# Changing a minibinder against a DsbD N-terminal domain

The target was the thiol:disulfide interchange protein DsbD N-terminal domain-containing protein from Mucilaginibacter sp. PPCGB 2223.

Target sequence: MFLALLCCCQTICLGQILKPVKWSYASKKLDEHHAVIYFKADIDDGWHIYSLNQPDGGPKKTTFVLNRNTGFTANGKPIEPKPKKHFEKAFGIYVYYFEHSVIFQQKILIKKPQTTIKGTLTFMVCNNHQCLSPEDIEFAIPIN

Starting binder: MEELKKPPKNLEEFKSYLEEIIKSAKSKKEMRDRIIYLKSEFAKNEPEKLSEEEQEEMRRLYRKALA

Predicted structure:
Amino acid sequence: MFLALLCCCQTICLGQILKPVKWSYASKKLDEHHAVIYFKADIDDGWHIYSLNQPDGGPKKTTFVLNRNTGFTANGKPIEPKPKKHFEKAFGIYVYYFEHSVIFQQKILIKKPQTTIKGTLTFMVCNNHQCLSPEDIEFAIPIN
Amino acid sequence: MEELKKPPKNLEEFKSYLEEIIKSAKSKKEMRDRIIYLKSEFAKNEPEKLSEEEQEEMRRLYRKALA
Repeated sequence: MFLALLCCCQTICLGQILKPVKWSYASKKLDEHHAVIYFKADIDDGWHIYSLNQPDGGPKKTTFVLNRNTGFTANGKPIEPKPKKHFEKAFGIYVYYFEHSVIFQQKILIKKPQTTIKGTLTFMVCNNHQCLSPEDIEFAIPIN
Repeated sequence: MEELKKPPKNLEEFKSYLEEIIKSAKSKKEMRDRIIYLKSEFAKNEPEKLSEEEQEEMRRLYRKALA
């Protein structure tokens, strides 16, 4: 059963390969001085990530930290769609979260041509039974 | 960061894990992330019901550790 053995080997590594969230990035140049960058999370069924505005004392909120660069500045705060809301009895707080798919946006003021936006995103993913540790992902998003 | 082998079932186990995190974390960021993970796992795993006093103590410990 060669395929079964390959699955077993991959299952042994699944604790390190279990990635219920896939991040992808895009940019849109609006004019010589304005762009938007996009962060898309595709989230496996049953899993969820947390709002940019998730209060302290609960799960870790999603954040995007852009590295400082003379080629651009962030134009305002990141934008999220309306999250779902759930009261978490065990901790006495509301959690604000996204399932399935979510797109976050960051407006950019372009200072130099051919700018690449680098930084770190942080997120935490849970299902109804477990959480994974918060994860940091480095990104680089060219403005074309 | 490492997944918990067994989620804490009560406040005593939570405190024990918290002390281990404080002793072993190599940066403030690592410590904070592991503590957030610990609290989130505790919440997800149907811990023993805590009295109001025990809940307050857990919140106090969590807040102090993250300060």

Every structure and outcome here was computed, and none has been tested in the lab.

## The binder's second helix and its neighbors

The first mutant put leucine in place of the binder's Ile36, which lay against the target's Pro59, Lys60 and Met124, and glutamine in place of Phe42, which had no lasting contact. The pair was predicted to be very damaging, and the starting design remained the parent sequence. The mutant could not be placed reliably on the target. Leucine's different branching may have fitted poorly, or Phe42 may have supported the binder's fold.

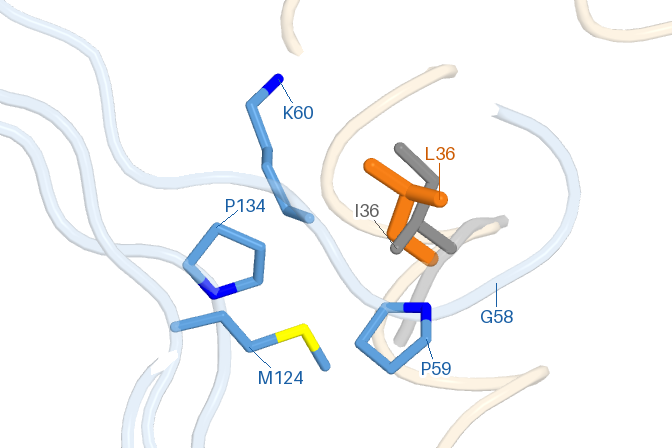
Leucine in place of Ile36, overlaid on the parent's pose near target Pro59, Lys60 and Met124, with the old side chain gray, the new one orange and the target blue. These views use one predicted model apiece and draw its polar contacts as dashes; some don't hold up in repeat predictions, and the text doesn't count them.

Next came phenylalanine in place of Ala43, which touched the target's Phe91, and isoleucine in place of Tyr62, which met the target's Gly57 from the third helix. Binding was predicted to weaken sharply. No dependable pose emerged, perhaps because a ring was too large for alanine's space, though losing the tyrosine could also explain it.

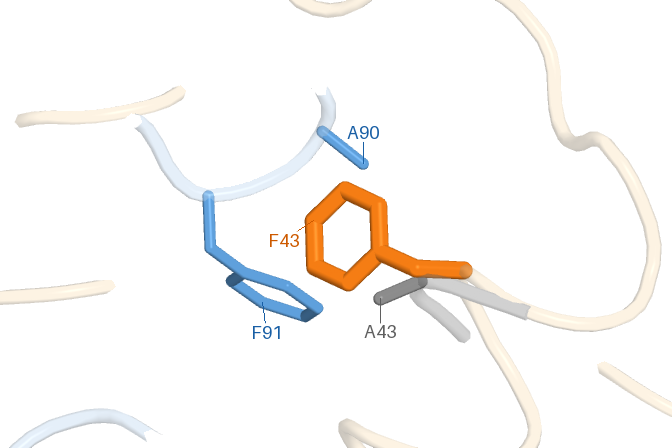
Phenylalanine in place of Ala43, overlaid on the parent's pose beside target Ala90 and Phe91.

Valine in place of Ile36 and asparagine in place of Tyr62 altered the contacts with the target's Pro59, Lys60, Met124 and Gly57. This mutant was predicted to be damaging, and its placement was uncertain. Both side chains shrank, plausibly leaving less surface to bury.

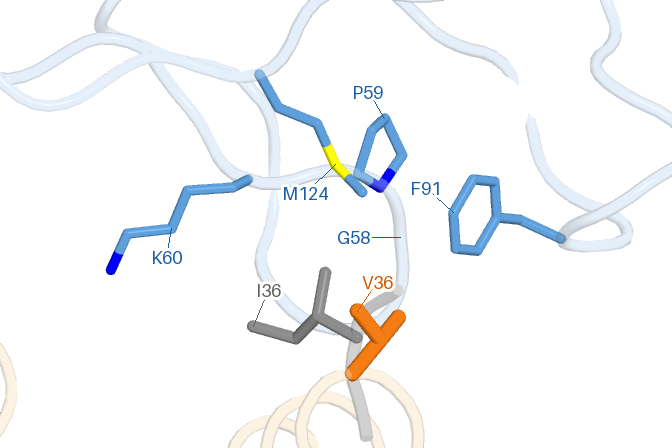
Valine in place of Ile36, near target Pro59, Lys60 and Met124.

Lysine in place of Glu2 reversed a charge on the binder's opening loop, where the glutamate only grazed the target's Ser133. The prediction was weaker binding, with no clear pose. So faint a contact did not explain the loss.

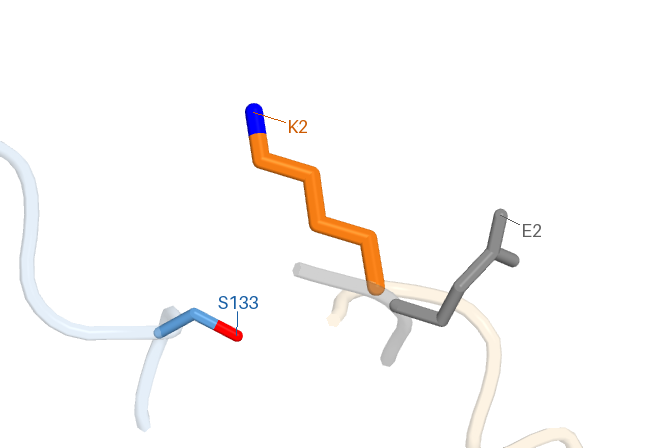
Lysine in place of Glu2, with target Ser133.

Another mutant combined isoleucine in place of Lys29, aspartate in place of Glu41 and valine in place of Ala43. Lys29 had formed a salt bridge with the target's Asp136, Glu41 had touched its Gln130 and hydrogen-bonded to its Cys131 backbone, and Ala43 had met its Phe91. Together these were predicted to be highly damaging. The binder found no settled position. Isoleucine cannot form a salt bridge, but any of the changes could have contributed.

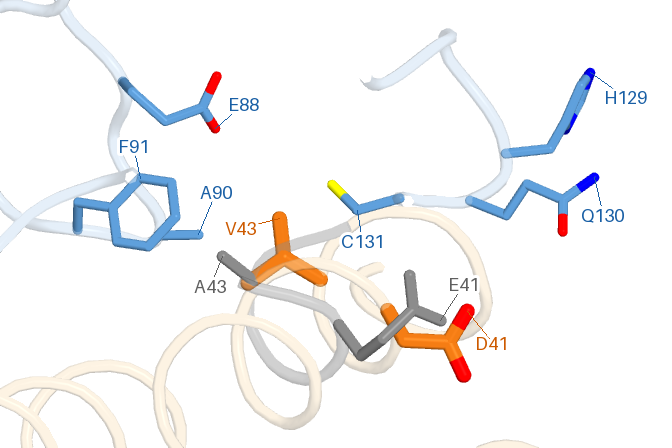
Aspartate in place of Glu41 and valine in place of Ala43, near target Phe91, Gln130 and Cys131.

Glutamine in place of Lys39 and leucine in place of Ala43 changed residues that both rested on the target's Phe91. A large drop in binding was predicted, again without a trustworthy pose, so the parent sequence was still the starting design. Every larger residue at position 43 had fared badly, suggesting limited room, although none was tried alone.

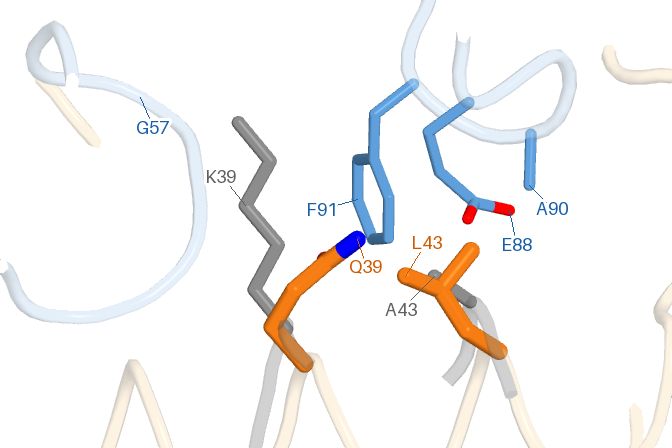
Glutamine in place of Lys39 and leucine in place of Ala43, overlaid on the parent's pose near target Ala90 and Phe91.

## The far end of the second helix

Glutamine went in place of Asn45, which brushed the target's His129, and phenylalanine in place of Pro47, which made no regular contact. The pair was predicted to be advantageous and entered the parent sequence. Gln45 still only brushed His129, but Phe47 lay against the target's Lys89 and Ala90, and the binder's Lys44 reached the target's Asn128. The ring probably helped by covering additional surface, though its effect was not isolated.

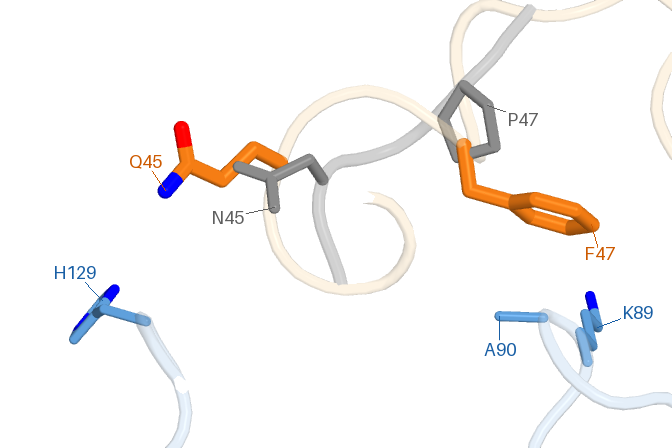
Phenylalanine in place of Pro47 and glutamine in place of Asn45, with target Lys89, Ala90 and His129.

Lysine in place of Glu2, now clear of the target, was paired with asparagine in place of Glu41, which touched the target's Gln130 and hydrogen-bonded to its Cys131 backbone. This was predicted to strengthen binding greatly, and both changes were carried forward. Asn41 kept the hydrogen bond and nestled against Cys131 itself, while Lys2 made no lasting contact. A short, neutral amide may suit that backbone better than an acid. Lys2 alone had been unfavorable earlier, which pointed toward Asn41 without proving it responsible.

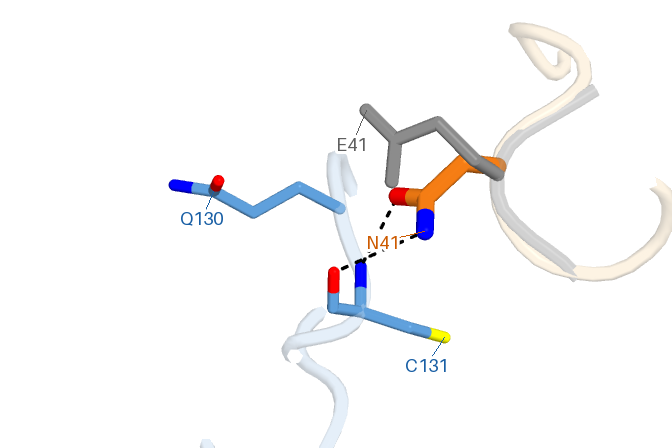
Asparagine in place of Glu41, with target Gln130 and Cys131.

## The middle of the second helix

The binder's Ser40 sat against the target's Cys131. Phenylalanine in place of Ser40 was predicted to be severely damaging and was not kept. The mutant had no reliable pose, probably because the ring could not fit where the helix ran close to the target.

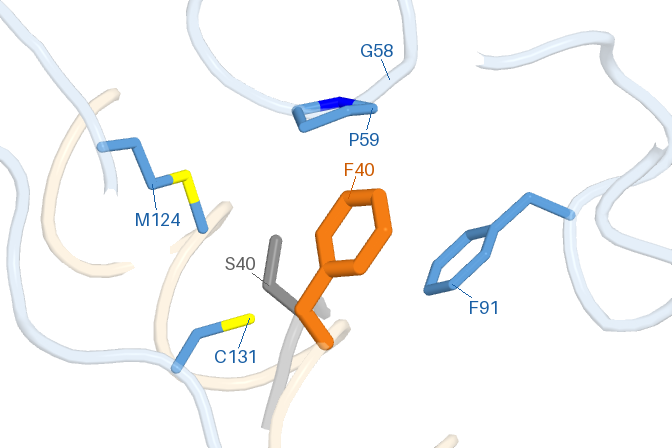
Phenylalanine in place of Ser40, among target Pro59, Phe91, Met124 and Cys131.

Isoleucine in place of Ser40 offered the target's Cys131 a branched, nonaromatic neighbor. It too was predicted to weaken binding greatly and left the pose unresolved. Both results suggested that this position needed a small residue, though the serine's hydroxyl may also have mattered.

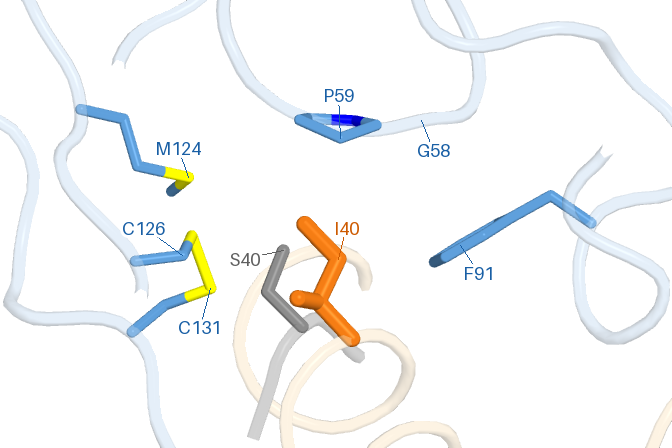
Isoleucine in place of Ser40, among target Pro59, Met124, Cys126 and Cys131.

Leucine in place of Ile36, over the target's Pro59, Lys60 and Met124, came with lysine in place of Arg59. That binder arginine had hydrogen-bonded to the target's Lys89 backbone and touched its Ala90 and Phe91. Conservative as they looked, the changes were predicted to be very damaging and were dropped. No firm pose was found. Isoleucine's exact shape may have mattered, although every replacement for it came with a second change.

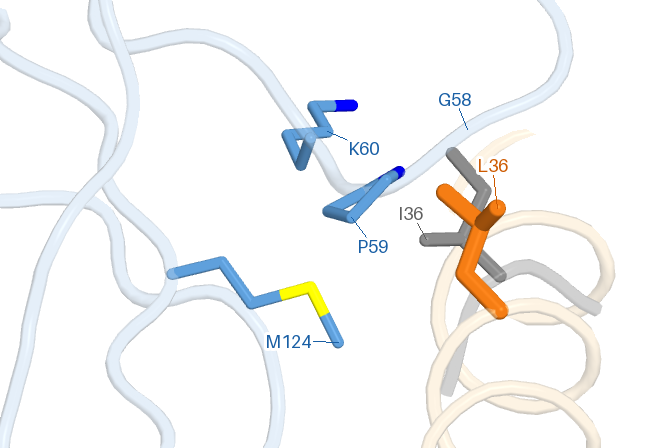
Leucine in place of Ile36, near target Gly58, Pro59, Lys60 and Met124.

Histidine in place of Tyr37 put a smaller ring where tyrosine had leaned on the target's Leu132 and Ser133. Binding was predicted to strengthen, making this the new parent sequence. His37 kept those contacts and added a hydrogen bond to the target's Cys131 backbone, while the binder's Arg59 lost touch with the target's Ala90. The likely benefit was a ring nitrogen positioned to pair with exposed backbone.

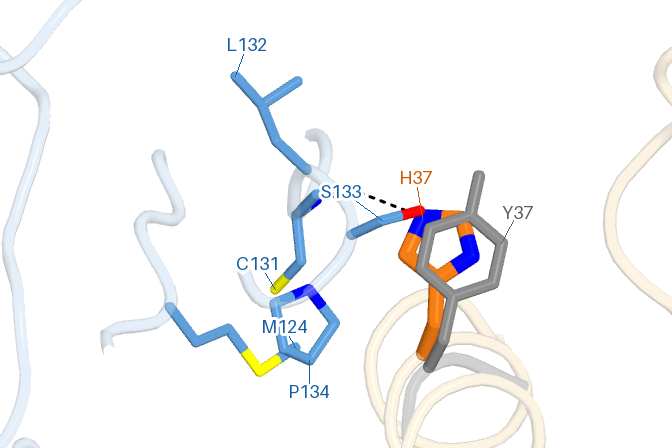
Histidine in place of Tyr37, with target Cys131, Leu132 and Ser133.

## The flanking helices and the edge of the interface

Proline in place of Leu11 changed a first-helix residue with no lasting target contact. It was predicted to be damaging and was set aside. Pro11 also stayed off the target, although the binder's Lys44 gained contacts with the target's Cys126, Asn127 and His129. Those gains did not explain the result, but proline may have disturbed the helix.

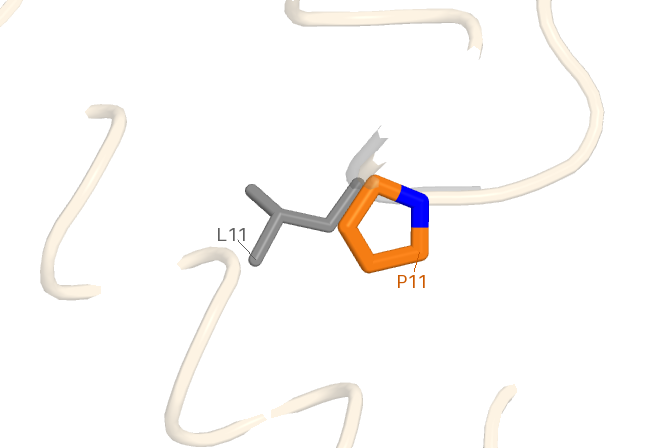
Proline in place of Leu11, with no target residue close enough to draw.

In the third helix, Arg63 hydrogen-bonded to the backbone of the target's Phe91. With glutamine in place of Arg63, binding was predicted to weaken, so arginine stayed. Gln63 only skimmed Phe91, and the binder's Arg59 lost its contact with that residue too. Glutamine was probably too short to reach the backbone.

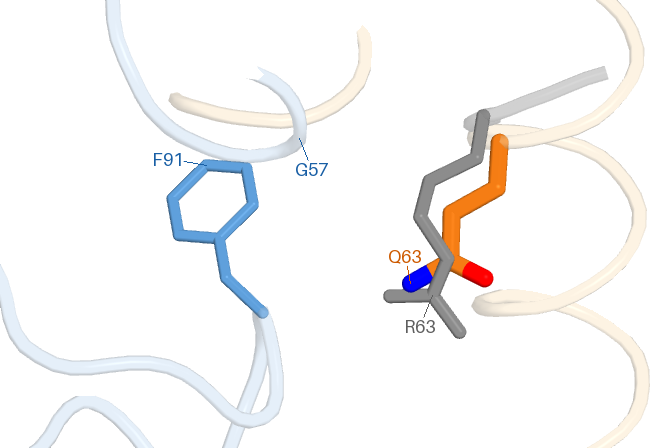
Glutamine in place of Arg63, with target Gly57 and Phe91.

One mutant carried glutamine in place of Glu3, leucine in place of Phe14 and methionine in place of Lys39. Only Lys39 had been engaging the target, through the Ala90 backbone and Phe91. The combination was predicted to be advantageous and became the parent sequence. Gln3 and Leu14 stayed off the target, and Met39 just grazed its Phe91. However, the binder's His37 gained a hydrogen bond to the target's Ser133, Ala43 met its Phe91 and Lys44 met its Cys126. The helix may have seated better, but no single change could be credited.

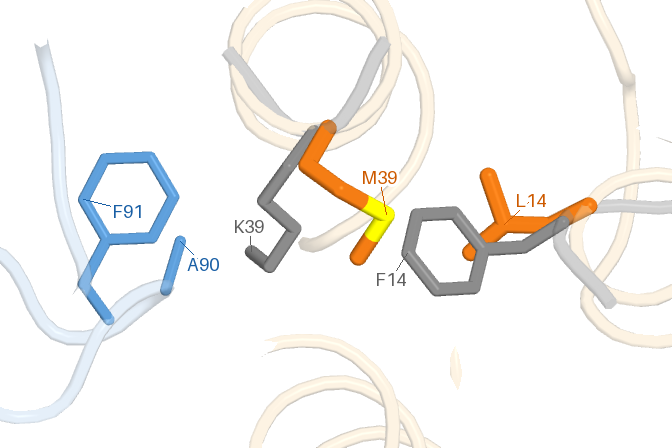
Methionine in place of Lys39 and leucine in place of Phe14, with target Ala90 and Phe91.

Arginine in place of Lys23 and glutamine in place of Ala67 involved positions away from the interface. They were predicted to be tolerated, with no clear gain, and were not adopted. Neither new residue engaged the target, which probably explained the indifference.

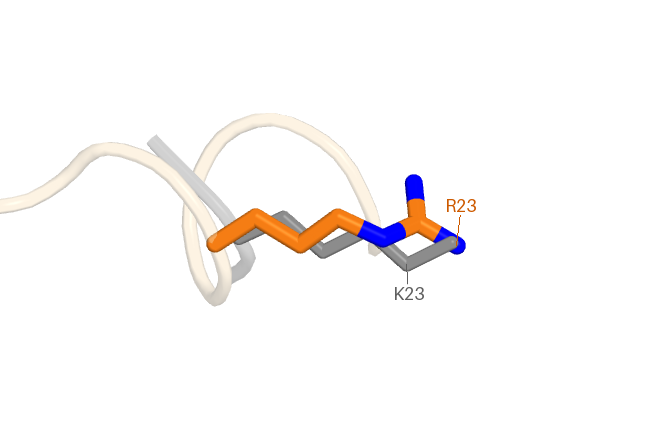
Arginine in place of Lys23, with no target residue close enough to draw.

Asparagine went in place of Asp33, which formed a salt bridge with the target's Lys60 and touched its Pro134, and aspartate in place of Glu48, which had no regular contact. Predicted binding was about the same, and the parent sequence stood. Asn33 hydrogen-bonded to Lys60 and still touched Pro134, while Asp48 stayed off the target. The binder's Met1 gained contacts with the target's Phe123, Val125 and Leu132, and His37 lost its bond to the target's Ser133. A neutral hydrogen bond apparently sufficed at position 33, unless these shifts offset a loss.

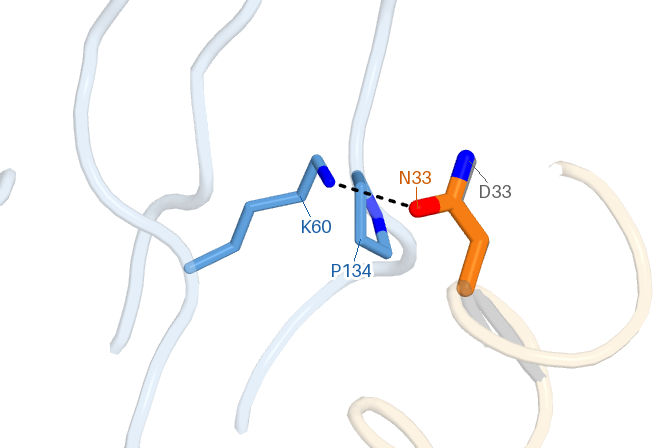
Asparagine in place of Asp33, with target Lys60 and Pro134.

## The whole interface

The best design carried Lys2, Gln3, Leu14, His37, Met39, Asn41, Gln45 and Phe47. It was predicted to bind far more strongly than the starting design, with a confidently modelled interface.

Final binder: MKQLKKPPKNLEELKSYLEEIIKSAKSKKEMRDRIIHLMSNFAKQEFEKLSEEEQEEMRRLYRKALA

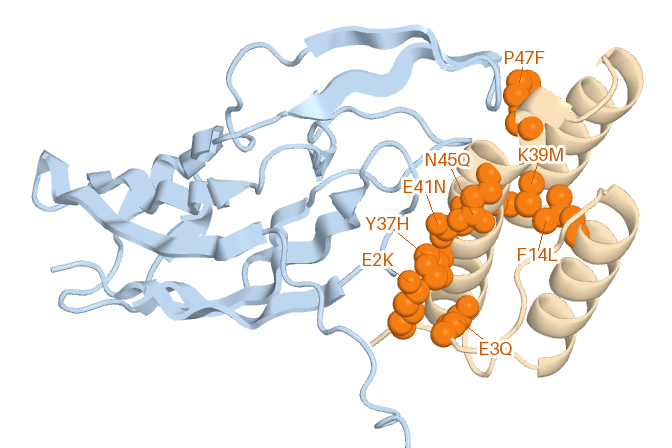
The final complex, with the target pale blue, the binder pale orange and the side chains that differ from the start as orange spheres.

The predictions favored a second helix lying close along the target's loops, with polar side chains meeting exposed backbone. The binder's His37 and Asn41 hydrogen-bonded to the target's Cys131 backbone, Lys44 to that of Asn127, and Gln45 to that of His129. Close fit appeared to call for small residues at binder positions 40 and 43, and for isoleucine at 36, over the target's Pro59, Lys60 and Met124.

At one end, the binder's Lys29 paired with the target's Asp136, and either aspartate or asparagine at 33 could meet the target's Lys60. At the other, the binder's Phe47 covered the target's Lys89 and Ala90. From the third helix, Arg59 and Arg63 reached the backbone of the target's Lys89 and Phe91, while Tyr62 lay on its Gly57, Gly58 and Phe91.

Single changes argued against bulk at binder position 40, glutamine at 63 and proline at 11. The predictions also disfavored enlarging Ala43 or replacing Lys29, Ile36, Arg59 or Tyr62, though that evidence came only from combined changes.